Mutating a minibinder against a VanZ-like protein

The starting design is an 83-residue minibinder whose three helices lie against a largely hydrophobic, helical surface of its target, a VanZ-like domain-containing protein from Katanobacteria.

Target: MKTLSRWAPAIVICLIIFYSSARHGTAISQSYLWNYAANKAAHVFLYFLLCFTFYRGTKNVLSAIVLTVLYAMSDEFHQQFVPTRSGQLTDVLIDAVAAGTAGLILWTFYQDLPKKLKNWLNV

Starting design: LEEFLKQYFDLVGKVAVVHELSKHPSEEVLELREENFEETIKFAIITILFAVAVAVKEEAPHHHEEEAEEIIDFAEEIYEALQ

A model of the two together, with the target as the first chain:
Amino acid sequence: MKTLSRWAPAIVICLIIFYSSARHGTAISQSYLWNYAANKAAHVFLYFLLCFTFYRGTKNVLSAIVLTVLYAMSDEFHQQFVPTRSGQLTDVLIDAVAAGTAGLILWTFYQDLPKKLKNWLNV
Amino acid sequence: LEEFLKQYFDLVGKVAVVHELSKHPSEEVLELREENFEETIKFAIITILFAVAVAVKEEAPHHHEEEAEEIIDFAEEIYEALQ
């Protein structure tokens, strides 16, 4: 049995998110506001994808959402040695909504998904 | 933020209704499922647009007001196109 292969995509997405967060903190001291916007869009999209990959691992929609939200909280905690007033909590909430939206698709619209994606999720 | 969350919870309510109706499929239920599936995908895009708008507004006050307005106007155009 290849239980680890079910979880591998989730591990990959988690690593991508961690690397993106680390590079963001070290790579840019000047603002290229469009680059900042693009990185934020990618970040939220990655959390949307992370919920799908956790579903592949757990085969349970609620577990996938919970794990995704917990990861978002841990990612934000890692960044918060010197917290700002409010923007960081908002980031966790937006990431949670992205995960929840993916969860709604899996909960109600699973049968409407492309067959290739359903086969991939049902490993 | 408050309006965004209200929109999300409205979507959750609609999806829950579709979930219950799908237990007894009919031609009307199938049509409703397609509409709400599209709405859910659009909301995923709206979530990204909202995140960008919030982030840009937080970063912009000191240096890049004109560039921030361009990004926000672009996001608003996409939002209106989705409606």
């Amino acid at each position: 049995m290849k239980t680890l292969s079910r979880w591998a995509p989730a591990i990959v997405i988690c690593l991508i998110i961690f690397y993106s967060s680390a590079r963001h903190g070290t790579a840019i001291s000047q603002s290229y506001l469009w680059n900042y916007a693009a990185n934020k869009a990618a970040h939220v999209f990655l959390y949307f994808l992370l919920c799908f990959t956790f579903y592949r691992g757990t085969k349970n929609v609620l577990s996938a959402i919970v794990l995704t939200v917990l990861y978002a909280m841990s990612d934000e905690f890692h960044q918060q040695f010197v917290p700002t007033r409010s923007g960081q909590l908002t980031d966790v909430l937006i990431d949670a909504v992205a995960a929840g939206t993916a969860g709604l698709i899996l909960w109600t619209f699973y049968q409407d998904l492309p067959k290739k994606l359903k086969n991939w999720l049902n490993v | 933020l408050e309006e965004f969350l209200k929109q999300y919870f409205d979507l959750v309510g609609k999806v829950a209704v579709v979930h219950e109706l799908s237990k007894h499929p009919s031609e009307e239920v199938l049509e409703l499922r397609e509409e709400n599936f599209e709405e859910t995908i659009k909301f995923a895009i709206i979530t990204i647009l909202f995140a960008v708008a919030v982030a840009v507004k937080e970063e912009a006050p000191h240096h890049h007001e004109e560039e921030a307005e361009e990004i926000i106007d672009f996001a608003e155009e996409i939002y209106e196109a989705l409606q």

The binder's first helix follows the target from V97 to F109, its second runs from target D112 to L33, and its third covers target L33 and W34. All structures and mutation effects here come from computer prediction, not measurement.

What happens with Y to H at position 8, V to I at position 52 and E to Y at position 67? The candidate is expected to be a weaker binder, so the start remains the working design. Binder H8 keeps target V97 but loses G100, I52 keeps target A41 but loses A37, and Y67 lets go of target L33 and W34. Any of these losses could contribute.

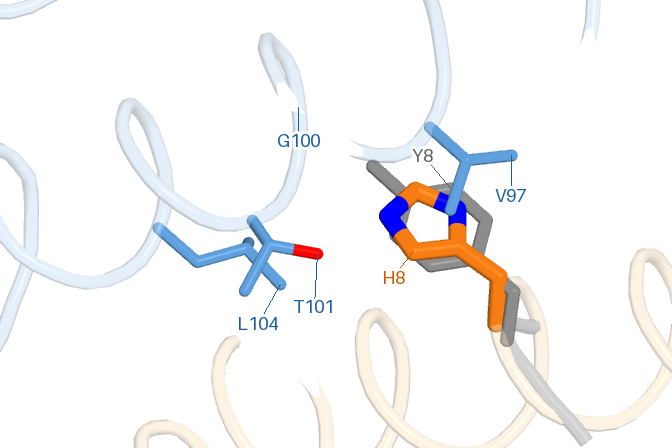
Y to H at position 8 near target V97 and G100, with the old side chain gray, the new one orange and target residues blue. In every panel, a dashed line is a polar contact in that particular model; the description keeps to bonds found in a majority of the models.

How about R to Y at position 33, A to D at position 51 and E to W at position 67? This set is predicted to be strongly deleterious, and no reliable complex emerges. It removes binder R33's salt bridge to target D112 and hydrogen bond to the T108 backbone. It also puts a charge where binder A51 met target K40 and I94, which may be costly to bury.

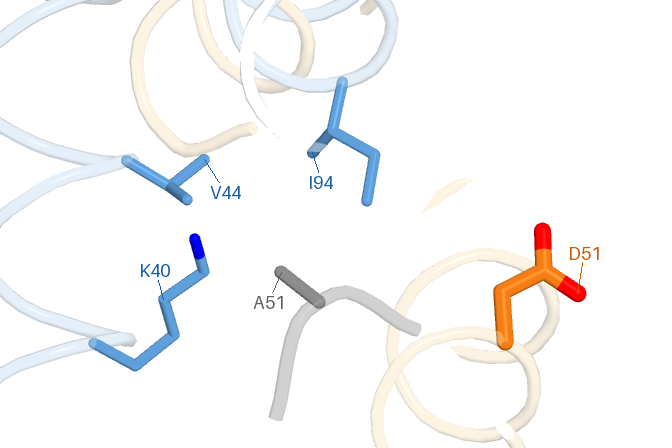
A to D at position 51, laid onto the earlier design's pose, near target K40, V44 and I94.

What comes of V to A at position 15, F to A at position 50 and E to R at position 58? A weaker binder is expected. Binder V15 nestled among target L104, W107, T108 and F109, whereas alanine has only L104 and a backbone hydrogen bond to T108. Binder A50 loses target I94. Binder R58 gains a salt bridge to target D91 and a hydrogen bond to Y36, but sits near the target's positive K40 and R85, which may offset that gain.

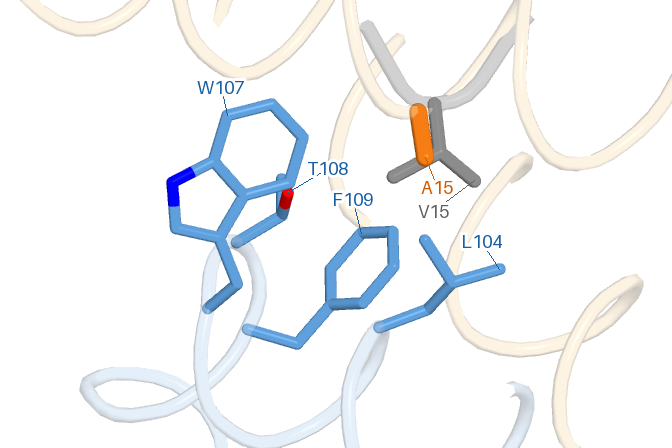
V to A at position 15, with target L104, W107, T108 and F109.

How does the design respond to T to L at positions 40 and 47, with V to W at position 52? It is expected to be a much weaker binder and cannot be placed with confidence. The old side chains rested against target I105, A98, A37 and A41, so bulkier ones may hold the helices apart.

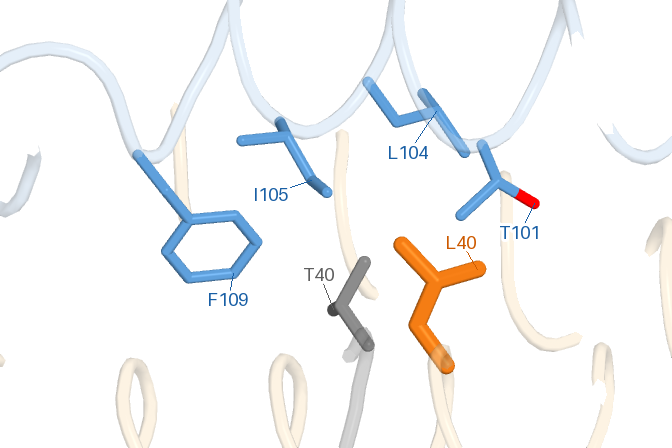
T to L at position 40, with target T101, L104, I105 and F109.

What about F to Y at position 37, E to R at position 58 and E to M at position 67? Together they are predicted to be deleterious. Binder R58 again pairs with target D91, but binder Y37 loses target I105. The binder's M67, E59 and I71 all lose target L33, suggesting that this end loosens.

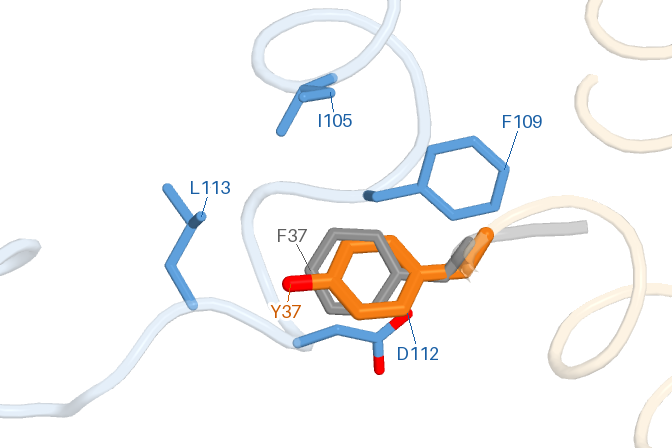
F to Y at position 37, with target I105, F109 and D112.

What follows from F to H at position 4, N to T at position 36 and F to Y at position 50? This candidate is expected to be a stronger binder and becomes the working design. Binder T36 and Y50 retain target F109 and I94 respectively, while H4 only grazes target V97. Binder T47 shifts from target A98 to V97. These contacts do not clearly explain the gain.

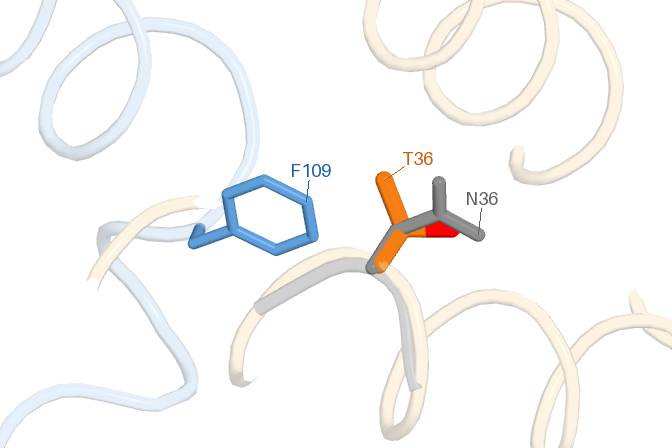
N to T at position 36, beside target F109.

Does F to L at position 37 matter on its own? It is predicted to be neutral and is not kept. Leucine still meets target F109 and D112, so losing I105 here seems tolerable.

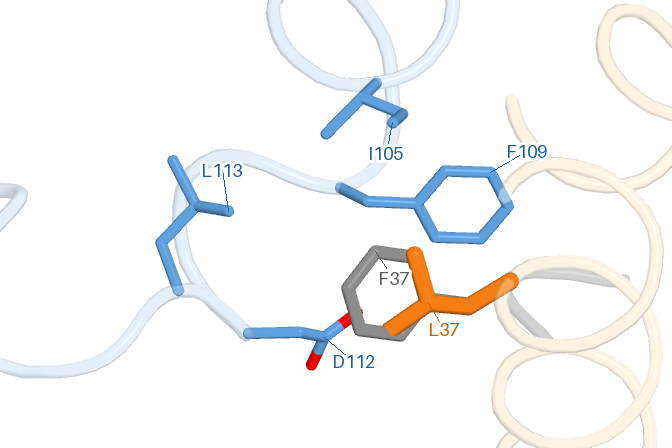
F to L at position 37, with target I105, F109 and D112.

And E to M at position 67 alone? Predicted binding is about unchanged, and glutamate stays. Methionine gives up a hydrogen bond to target S31 but lies against S31, L33 and W34, which suggests that nonpolar contact can serve about as well.

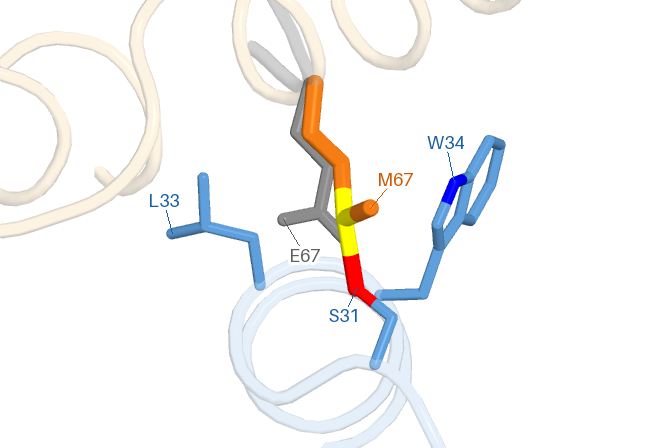
E to M at position 67, with target S31, L33 and W34.

What is the effect of V to Y at position 18, A to F at position 44 and E to I at position 59? The combination is predicted to be deleterious. The new rings reach further, Y18 to target T108 and F44 to target F45. However, binder I59 loses target L33 and the hydrogen bond to Y32, and binder R33 loses its bond to the target's T108 backbone. The added packing apparently fails to compensate.

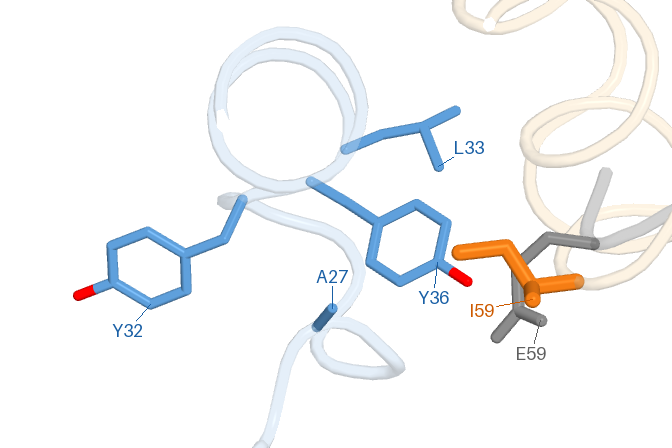
E to I at position 59, with target Y32, L33 and Y36.

How do F to L at position 37, Y to L at position 50 and A to I at position 51 fare? A much weaker binder is expected. Binder L50 loses target I94, I51 trades target K40 for V44, and neighbors along the second helix lose target F45, F48 and V97. Since leucine at 37 was neutral alone, suspicion falls on the lost ring at 50 or the extra bulk at 51.

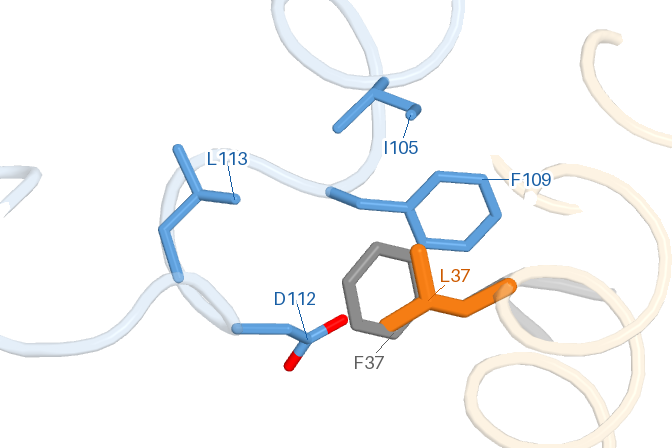
F to L at position 37, near target I105, F109, D112 and L113.

What do E to K at position 31, H to N at position 64 and A to V at position 75 bring? They are predicted to be beneficial, and all are carried forward. Binder K31 and V75 have no lasting contact with the target, and N64, like the histidine before it, only brushes target L33. The effect may be indirect, as binder T47 regains target A98 and binder H63 reaches target L33.

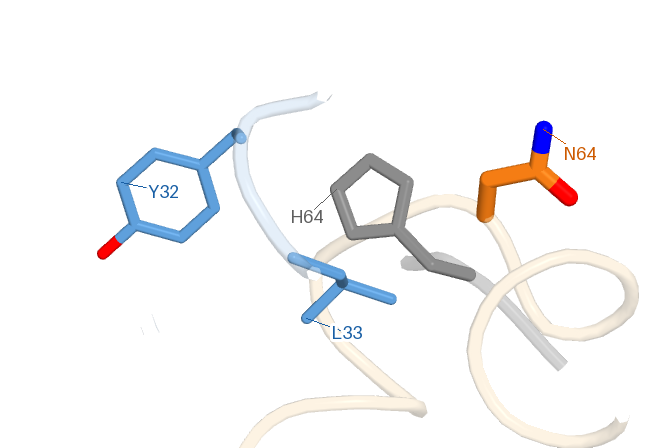
H to N at position 64, near target Y32 and L33.

What does L to N at position 1 do? The candidate is expected to be a stronger binder and takes over as the working design. Leucine lay against target T90 and L93, which asparagine hardly reaches, while binder H4 now settles onto target V97. A polar residue at the tip may let the first helix sit more favorably.

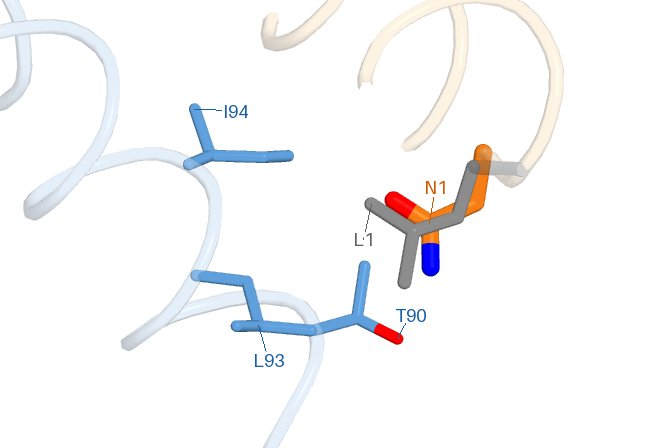
L to N at position 1, with target T90, L93 and I94.

How does F to I at position 37 compare? The mutation is predicted to be neutral, so phenylalanine remains. Isoleucine loses target I105 and L113 but, like leucine, holds on to F109 and D112, which may be enough.

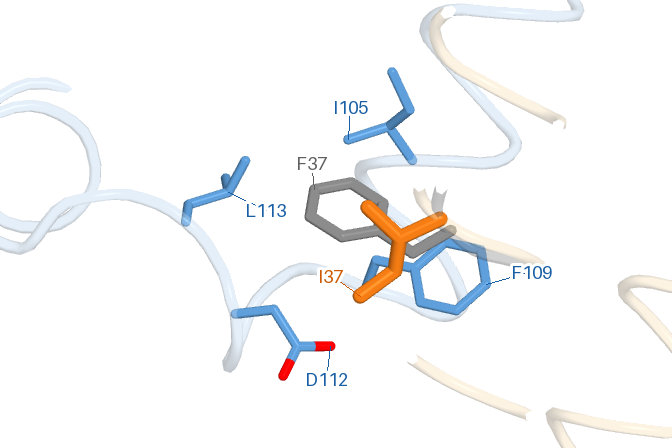
F to I at position 37, with target I105, F109, D112 and L113.

What if the mutations are R to D at position 33, F to L at position 43 and A to G at position 68? They are predicted to be strongly deleterious, leaving no dependable bound arrangement. Aspartate would face target D112 with a like charge in place of a salt bridge, a plausible cause. The binder also loses the ring that met target V97, and glycine may destabilize its third helix.

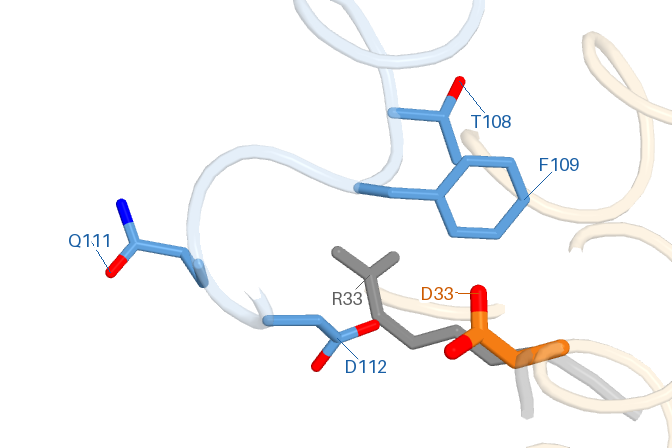
R to D at position 33, with target T108, F109 and D112.

Where do A to P at position 44, E to H at position 58 and I to D at position 71 lead? The result is expected to be a weaker binder. Binder I71 covered target L33, W34 and A37, whereas aspartate keeps only W34, albeit with a hydrogen bond. Binder P44 retains target F48 and adds T101, but proline may distort the helix. Binder position 58 still only skims target Q88.

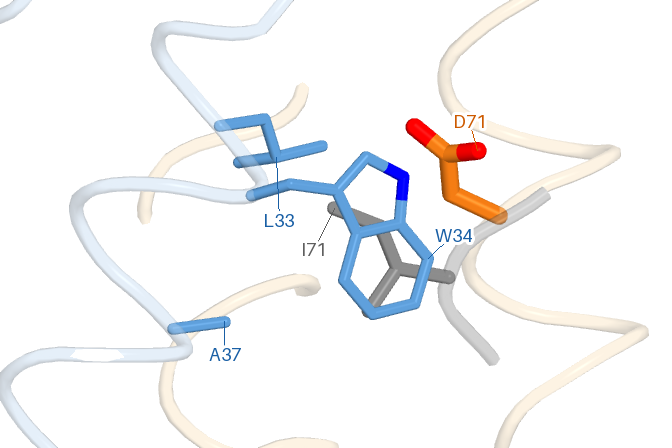
I to D at position 71, with target L33, W34 and A37.

What about F to Y at position 37 by itself? Its predicted effect is neutral, and it is not adopted. Tyrosine keeps target F109 and D112 and loses I105 and L113, while binder I41 picks up target I105. With methionine at 67 also neutral alone, R58 may explain their earlier joint setback, although the working design has changed since.

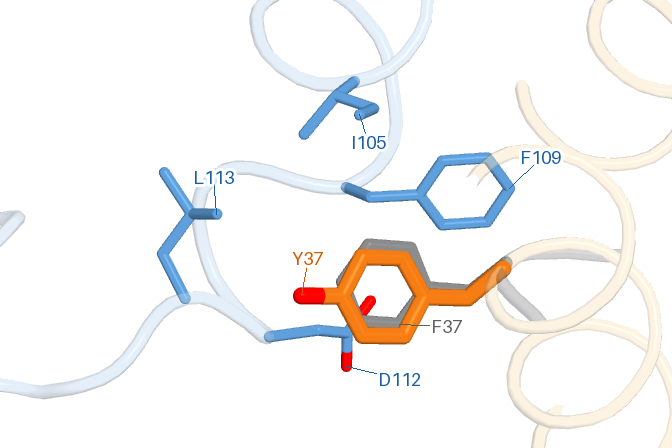
F to Y at position 37, near target I105, F109, D112 and L113.

What results from N to I at position 1, V to E at position 12 and A to I at position 68? This set is predicted to be deleterious. Binder I68 gains target L33, and binder I1 restores contact with target T90 and L93, but H4 slips from target V97, reversing the change seen with asparagine. Binder E12 also puts a charge against the target's nonpolar L104, probably a poor match.

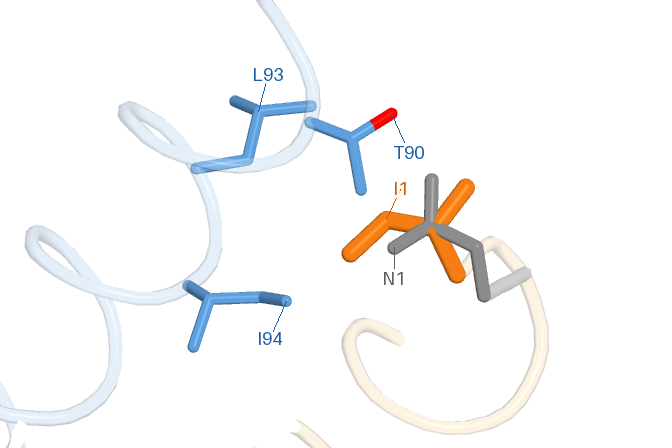
N to I at position 1, with target T90, L93 and I94.

Which design is best overall? The one carrying N1, H4, K31, T36, Y50, N64 and V75 has a confidently modelled interface and is expected to be a much stronger binder than the start.

Final design: NEEHLKQYFDLVGKVAVVHELSKHPSEEVLKLREETFEETIKFAIITILYAVAVAVKEEAPHHNEEEAEEIIDFVEEIYEALQ

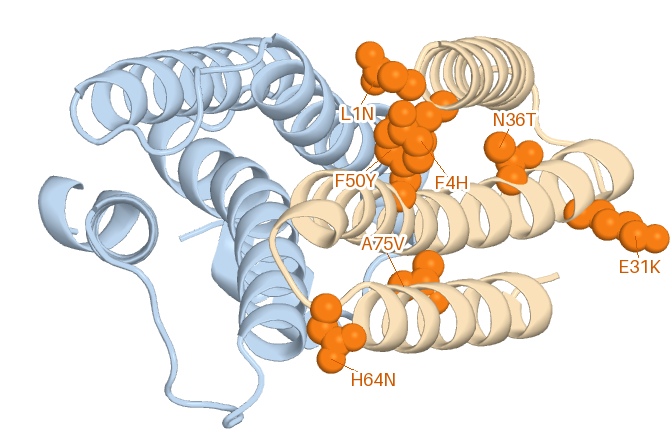
The final complex, with the target pale blue, the binder pale orange and side chains that differ from the start as orange spheres.

What does this target want from a binder? The predictions favor a hydrophobic face: binder Y8, L11, V12 and V15 along the target's V97 to F109 stretch, I48 against target V44 and F45, an aromatic ring at 50 on target I94, and I71 over target L33 and W34. They favor compact side chains at binder positions 40, 44, 47, 51 and 52, with polar anchors at either end, R33 for target D112 and T108 and E59 for target Y32. Binder position 1 does better with asparagine than leucine, 37 accepts several large hydrophobic or aromatic residues, and 67 takes glutamate or methionine.

The predictions disfavor crowding the second helix, trimming binder positions 15 and 50, and placing acids at 12, 33, 51 or 71. These mutations came in groups, so the part each plays remains an inference.